# Changing a nanobody against a tRNA ligase B5 domain

The target is the B5 domain of the phenylalanine–tRNA ligase beta subunit from Leptospira interrogans serogroup Icterohaemorrhagiae serovar copenhageni. The site spans a helix with charged side chains, the strand that follows it, and nearby loops bearing histidine and phenylalanine. Every structure and every effect on binding described here comes from calculation, not experiment.

Target sequence: HKEVRIHTDIHFINAKLGVTLSQGDITDILERLHFIVSWKGEHLEVLVPKFRHNYDVTIPEDLVEEIGRTKGYDTIQV

Starting nanobody: EVQLVESGGGTVQPGGSLRLSCEVSGTIVSRSLSGWDRQAPGKQRELVATITRFGDTKYADSVKGRFAISRDKDKNTVYLEMNNLKPEDTAVYYCDVYWPENRYETVYESWGQGTQVTVSS

Numbering is sequential along each chain, rather than by an antibody scheme. Each mutant is made from the running best, initially the starting nanobody, and compared with it. All changes are in the binder.

## The strand, the helix and the H34 loop

Q: Binder L33 in CDR1 rests against target H34 and I36, and Y104 in CDR3 against target W39. How does L33S with Y104H fare?

A: It is predicted to bind far worse, and no reliable pose emerges. Both side chains become smaller and more polar, which may leave those target surfaces poorly covered.

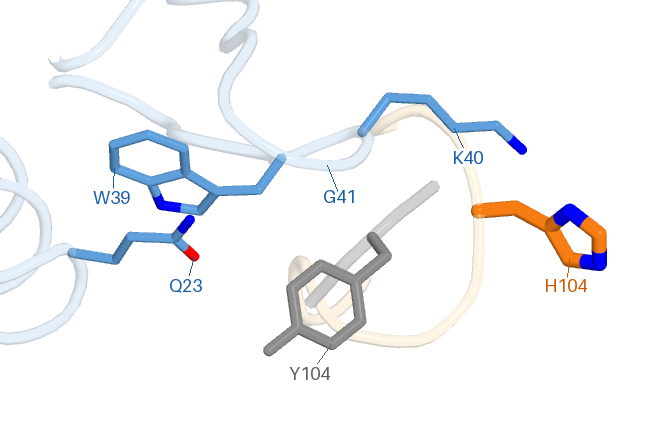
Y104H, overlaid on the earlier pose, near target Q23 and W39, with the old side chain gray, the new one orange and target residues blue. These views use one predicted model apiece and draw its polar contacts as dashes; the text follows the consensus of the predictions, so the two can differ.

Q: Binder R53 in CDR2 forms salt bridges with target D28 and E31, while T106 in CDR3 grazes target S38. What do R53H and T106Y do?

A: Predicted affinity is much lower, and the binder's placement is uncertain. Histidine is shorter and mostly neutral, so it probably cannot pair with the helix's acids, though the bulky tyrosine may also matter.

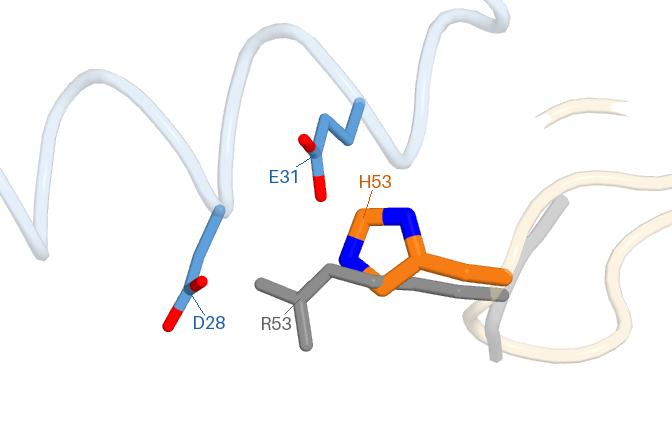
R53H, overlaid on the earlier pose, with target D28 and E31.

Q: In CDR3, R103 brushes target G24, T27 and W39, and Y104 lies against W39. What about R103L with Y104I?

A: The calculation strongly disfavors the pair and finds no dependable pose. Aliphatic side chains may match the flat tryptophan less well than a ring does, and the loop also loses a charge.

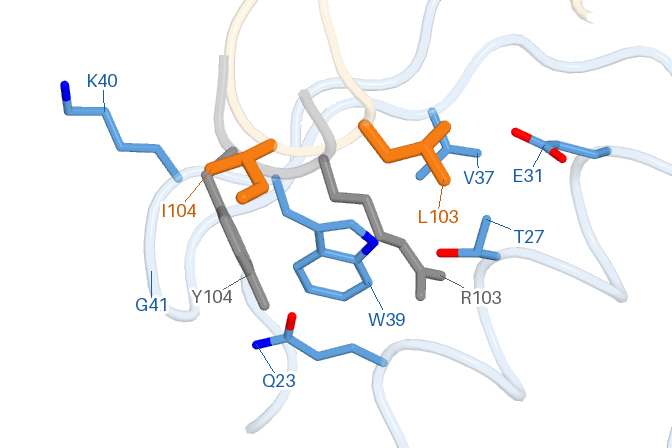
R103L and Y104I with target Q23, T27 and W39.

Q: Binder T50 in CDR2 hydrogen-bonds to target H34 and touches F51, while E105 in CDR3 bonds backbone to backbone with target W39. How do T50V and E105D compare?

A: This mutant underperforms badly in silico, without a settled pose. Valine has threonine's shape but no hydroxyl, so a lost hydrogen bond is plausible. Aspartate could also disturb the loop.

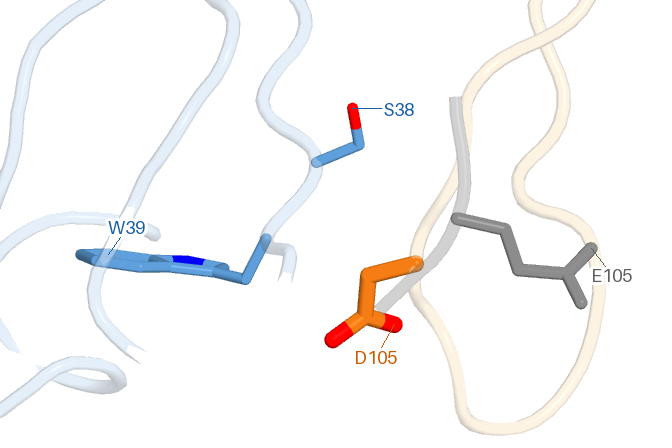
E105D, overlaid on the earlier pose, with target S38 and W39.

Q: Binder F54 in CDR2 lies across target D28, E31 and R32, and T106 skims target S38. What follows from F54Y with T106Y?

A: The pair is predicted to weaken binding greatly, leaving the pose unclear. Either the added hydroxyl at 54 or the ring at 106 may be hard to accommodate.

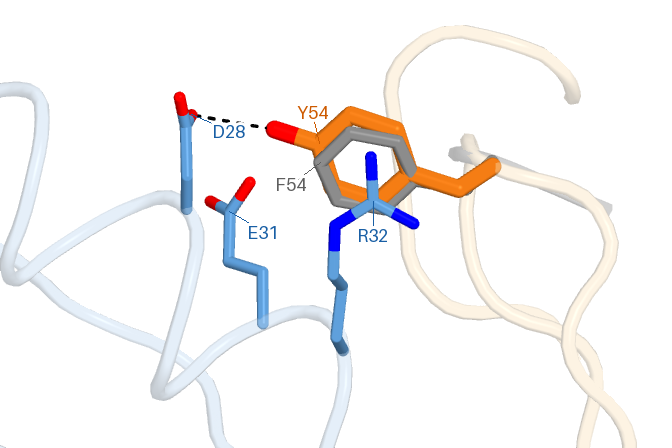
F54Y with target D28, E31 and R32.

Q: Binder K58 in CDR2 leans on target H34 and F51, while Y108 in CDR3 has no lasting target contact. How does K58L with Y108E do?

A: It is predicted to bind worse, and its pose is unreliable. Branched leucine may fit this spot poorly, or losing the tyrosine may alter CDR3's shape.

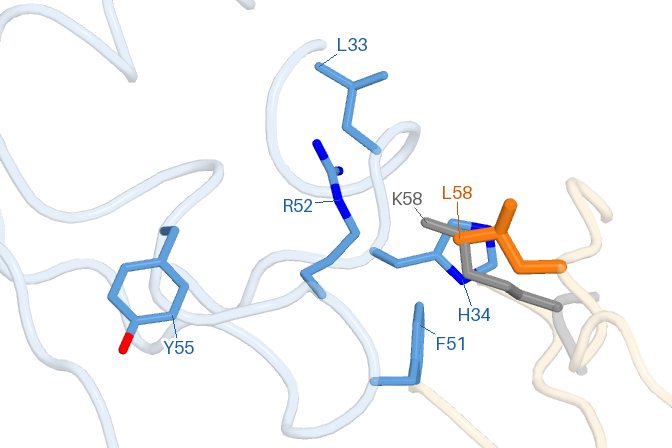
K58L with target H34, F51 and R52.

Q: Binder L33 covers target H34 and I36, and R53 pairs with target D28 and E31. What happens with L33T and R53Y?

A: Predicted affinity drops sharply, with no trustworthy pose. Tyrosine cannot form salt bridges, and threonine may be too short to cover I36.

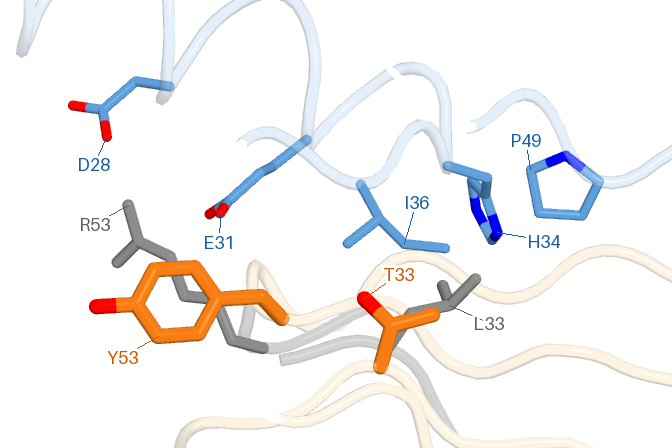
L33T and R53Y, overlaid on the earlier pose, with target D28, E31, H34 and I36.

Q: Binder D56 in CDR2 forms a salt bridge with target R32, and K58 contacts target H34 and F51. How do D56T and K58R fare?

A: They are heavily disfavored by the calculation, which cannot place the binder with confidence. Threonine removes R32's charge partner, a likely cost, while arginine adds bulk nearby.

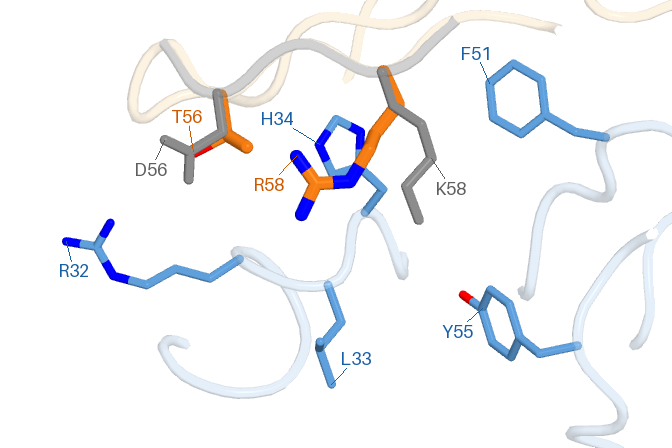
K58R and D56T, overlaid on the earlier pose, with target R32, H34 and F51.

## CDR3 and CDR1 along the strand

Q: Binder Y104 meets target W39 through packing, and E105 meets it through the backbone. What if Y104A and E105W move the aromatic ring along by one position?

A: The mutant is predicted to bind much worse and has no clear pose. A ring at 105 apparently does not substitute for one at 104, and may itself crowd the loop.

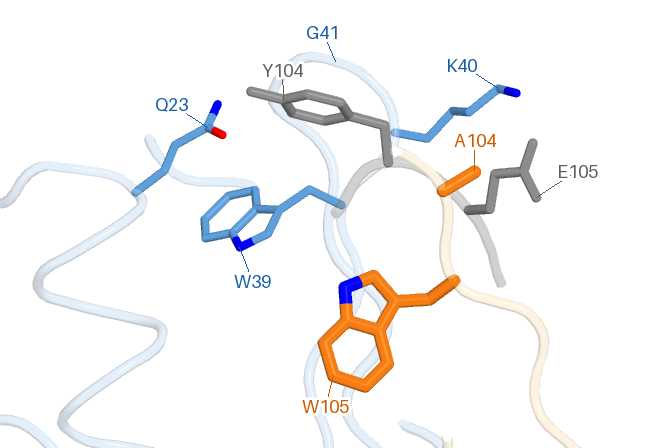
E105W and Y104A, overlaid on the earlier pose, with target Q23 and W39.

Q: Binder P100 in CDR3 makes no steady target contact, and E105 has its backbone bond to target W39. What do P100R and E105G do?

A: Predicted affinity is far higher, and this mutant becomes the running best. R100 forms a salt bridge with target E31 and a hydrogen bond to the backbone of target V37. G105 only brushes target S38 and W39, but binder Y104 now also reaches target Q23 and G24. Binder L47, in the framework, loses contact with target K50.

Arginine probably helps by linking the target's helix and strand, and glycine may let the loop settle differently. Their contributions cannot be separated.

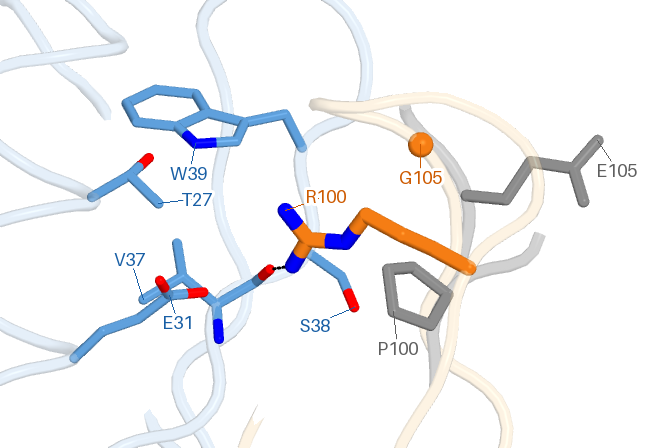
E105G and P100R with target E31, V37, S38 and W39.

Q: Binder L33 sits on target H34 and I36, and T106 lightly touches target S38. How does L33R with T106P compare?

A: It outperforms the running best in silico and replaces it. R33 keeps both packing contacts, adding a salt bridge with target E3 and a hydrogen bond to H34's backbone. P106 grazes target S38 and W39, and binder G105 now bonds backbone to backbone with W39.

Unlike serine or threonine, arginine has a long stem that can stand in for leucine while its tip finds polar partners. That may explain the gain, though proline could also steady the loop.

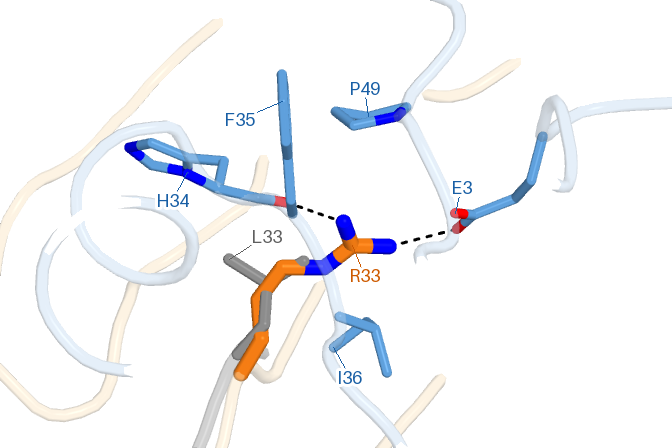
L33R with target E3, H34 and I36.

## CDR2 at the helix, CDR3 at the strand

Q: In CDR2, T52 touches target H34, and F54 spans target D28, E31 and R32. What comes of T52S with F54A?

A: Together they are predicted to weaken binding severely. S52 still meets H34, but A54 hardly reaches R32. The salt bridges from binder R53 to D28 and from binder D56 to R32 disappear, and binder Y104 trades target Q23 for T27. The phenyl ring may therefore support the charge pairs around it as well as covering the helix.

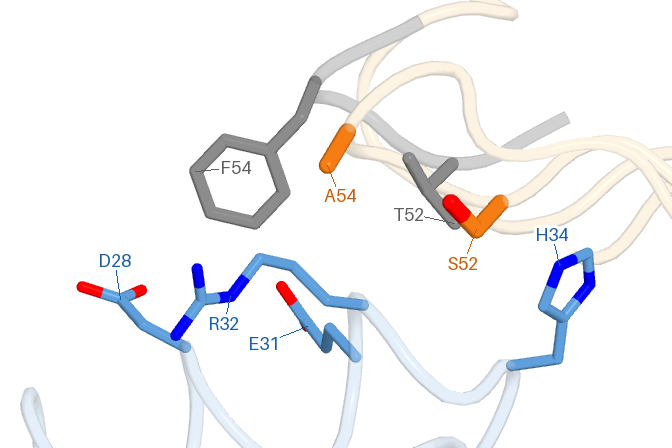
T52S and F54A with target D28, E31, R32 and H34.

Q: Binder R53 pairs with target D28 and E31 and also packs against E31, while D56 pairs with target R32. How do R53K and D56Y fare?

A: The mutant is predicted to bind far worse. K53 keeps both salt bridges but not the packing, and Y56 lies against R32 without a charge to offer. The lost salt bridge at 56 is a likely cause, although lysine may also be an imperfect substitute.

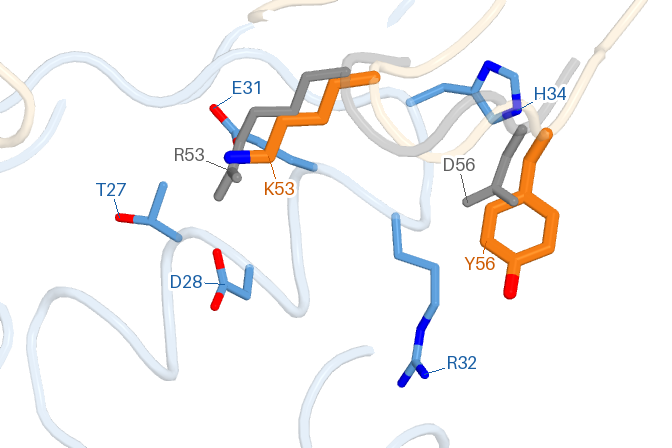
R53K and D56Y with target D28, E31 and R32.

Q: Binder T52 contacts target H34, while Y98 in CDR3 hydrogen-bonds to target E3 and rests on I36. What about T52Q with Y98W?

A: Predicted affinity is much lower, and no credible pose results. Both replacements are larger and may crowd the interface, and tryptophan lacks the hydroxyl that presumably reaches E3.

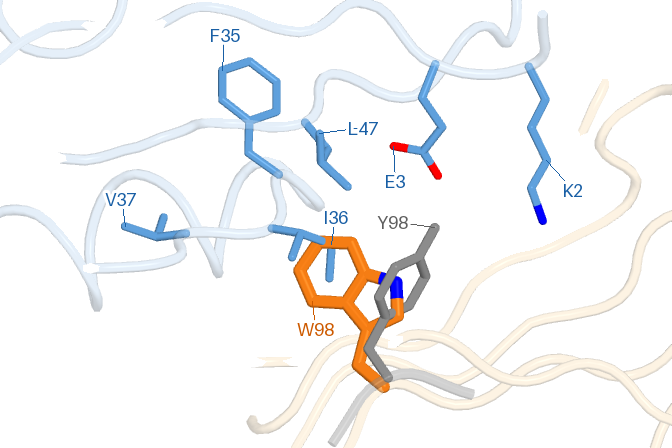
Y98W, overlaid on the earlier pose, with target E3, I36 and L47.

Q: Binder F54 covers target D28, E31 and R32, and Y104 contacts target Q23, G24 and W39. What do F54V and Y104R do?

A: The calculation disfavors them by a wide margin and leaves the pose unresolved. Each removes an aromatic ring, so lost packing on either patch could be responsible.

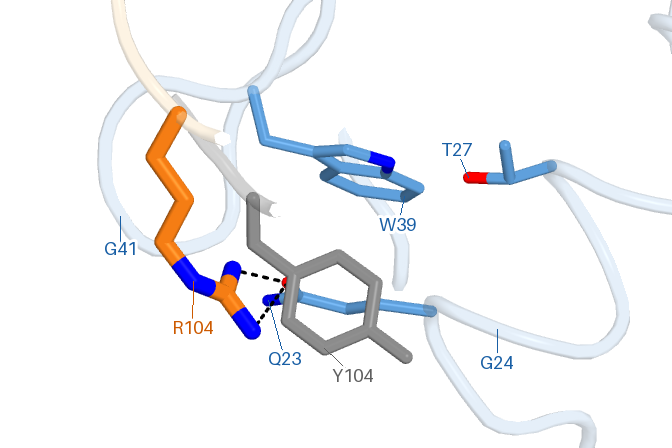
Y104R with target Q23, G24 and W39.

Q: Binder Y59 in CDR2 skims target F51, and G105 has a backbone bond with target W39. How does Y59F with G105S compare?

A: Predicted affinity is essentially unchanged, and the running best stays. F59 still skims F51, and S105 keeps the bond. The hydroxyl at 59 seems dispensable, and a backbone contact can evidently survive a small added side chain.

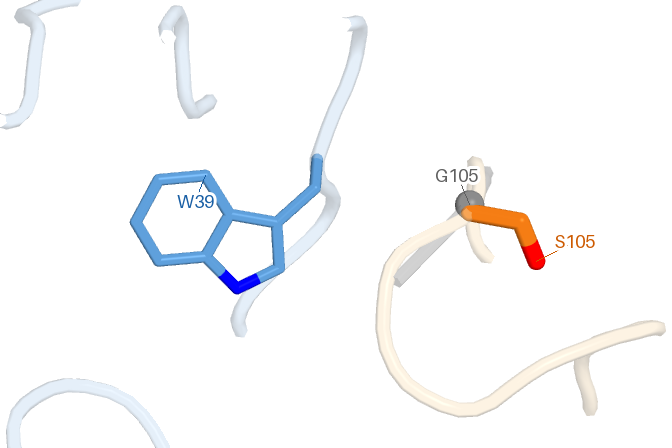
G105S with target W39.

Q: Binder R53 bridges to target D28 and E31, and Y98 contacts target E3 and I36. What follows from R53T with Y98H?

A: This mutant underperforms severely in silico, with its placement in doubt. Threonine offers the acids no positive charge, and histidine may be too short to reach E3.

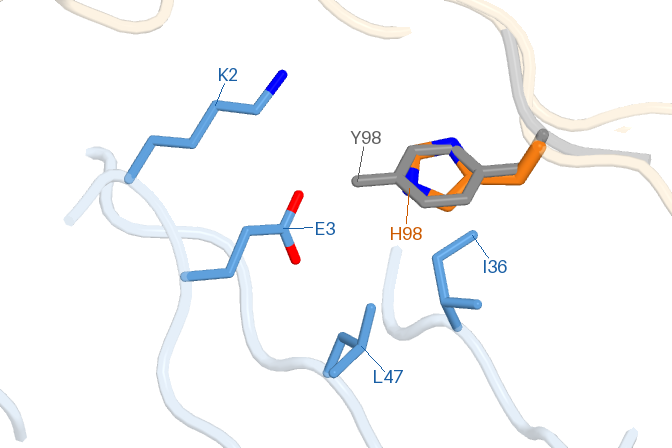
Y98H, overlaid on the earlier pose, with target E3 and I36.

## CDR2 from the helix to the F51 loop

Q: Binder T57 in CDR2 makes only glancing contact with target H34. What happens when T57S accompanies R53T, at the position paired with target D28 and E31?

A: The mutant is predicted to bind much worse, again without a reliable pose. T57S is a mild change at a marginal contact, so losing the arginine is the likelier cause, though it is not tested alone.

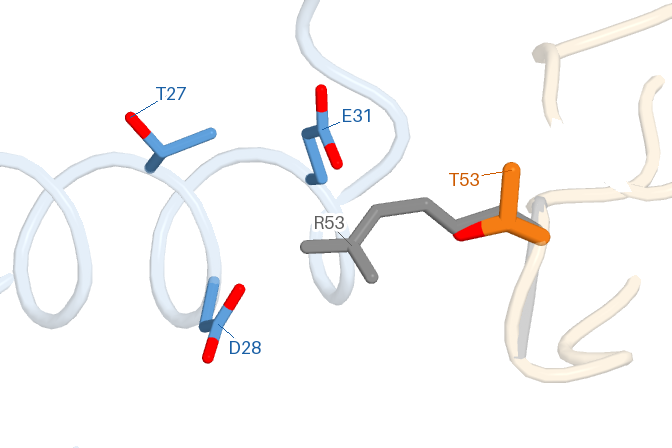
R53T, overlaid on the earlier pose, with target D28 and E31.

Q: Binder D56 pairs with target R32, and K58 lies against target H34 and F51. How do D56E and K58D fare?

A: They are predicted to strengthen binding, and the mutant becomes the running best. E56 keeps the salt bridge. D58 retains both packing contacts and adds a hydrogen bond to target H53, while binder framework residue D37 gains contact with target K2. An acid may suit this histidine-rich, basic patch better than lysine, leucine or arginine, but the longer reach of E56 could contribute too.

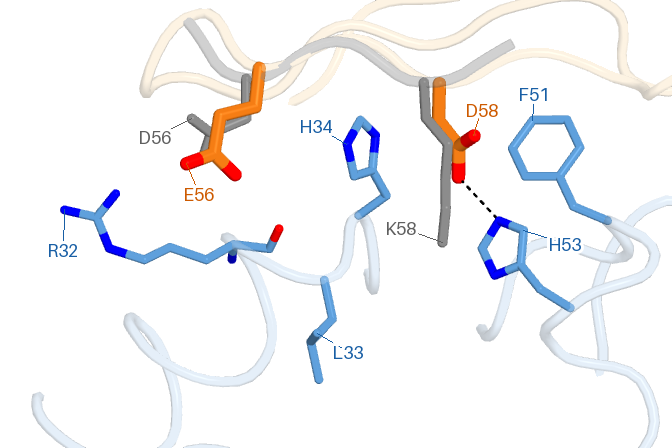
K58D and D56E with target R32, H34, F51 and H53.

## What this target wants

The best design overall carries P100R, E105G, L33R, T106P, D56E and K58D. It is predicted to bind far better than the start, with a confidently modelled interface.

Final nanobody: EVQLVESGGGTVQPGGSLRLSCEVSGTIVSRSRSGWDRQAPGKQRELVATITRFGETDYADSVKGRFAISRDKDKNTVYLEMNNLKPEDTAVYYCDVYWRENRYGPVYESWGQGTQVTVSS

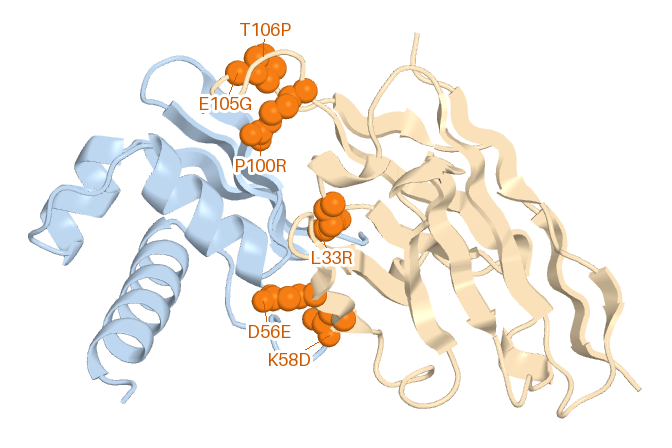
The final complex, with the target pale blue, the binder pale orange and side chains that differ from the start as orange spheres.

Because changes came in pairs, preferences at single positions are inferences. At the helix, the predictions favor complementary charges around an aromatic ring: binder R53 and R100 for the target's acids, an acid at binder 56 for target R32, and binder F54 lying across them.

Along the strand, they favor binder R33 and Y98, which each cover target I36 and reach target E3, and binder Y104 against target W39. Binder 105 bonds through its backbone, and glycine or serine suits it. Around target H34 and F51, the favored design keeps binder T50 and T52 and places aspartate at 58.

The predictions argue against removing the charge at binder 53 or 56, replacing the rings at 54, 98 or 104, putting a short polar residue at 33, or adding a large aromatic at 105 or 106.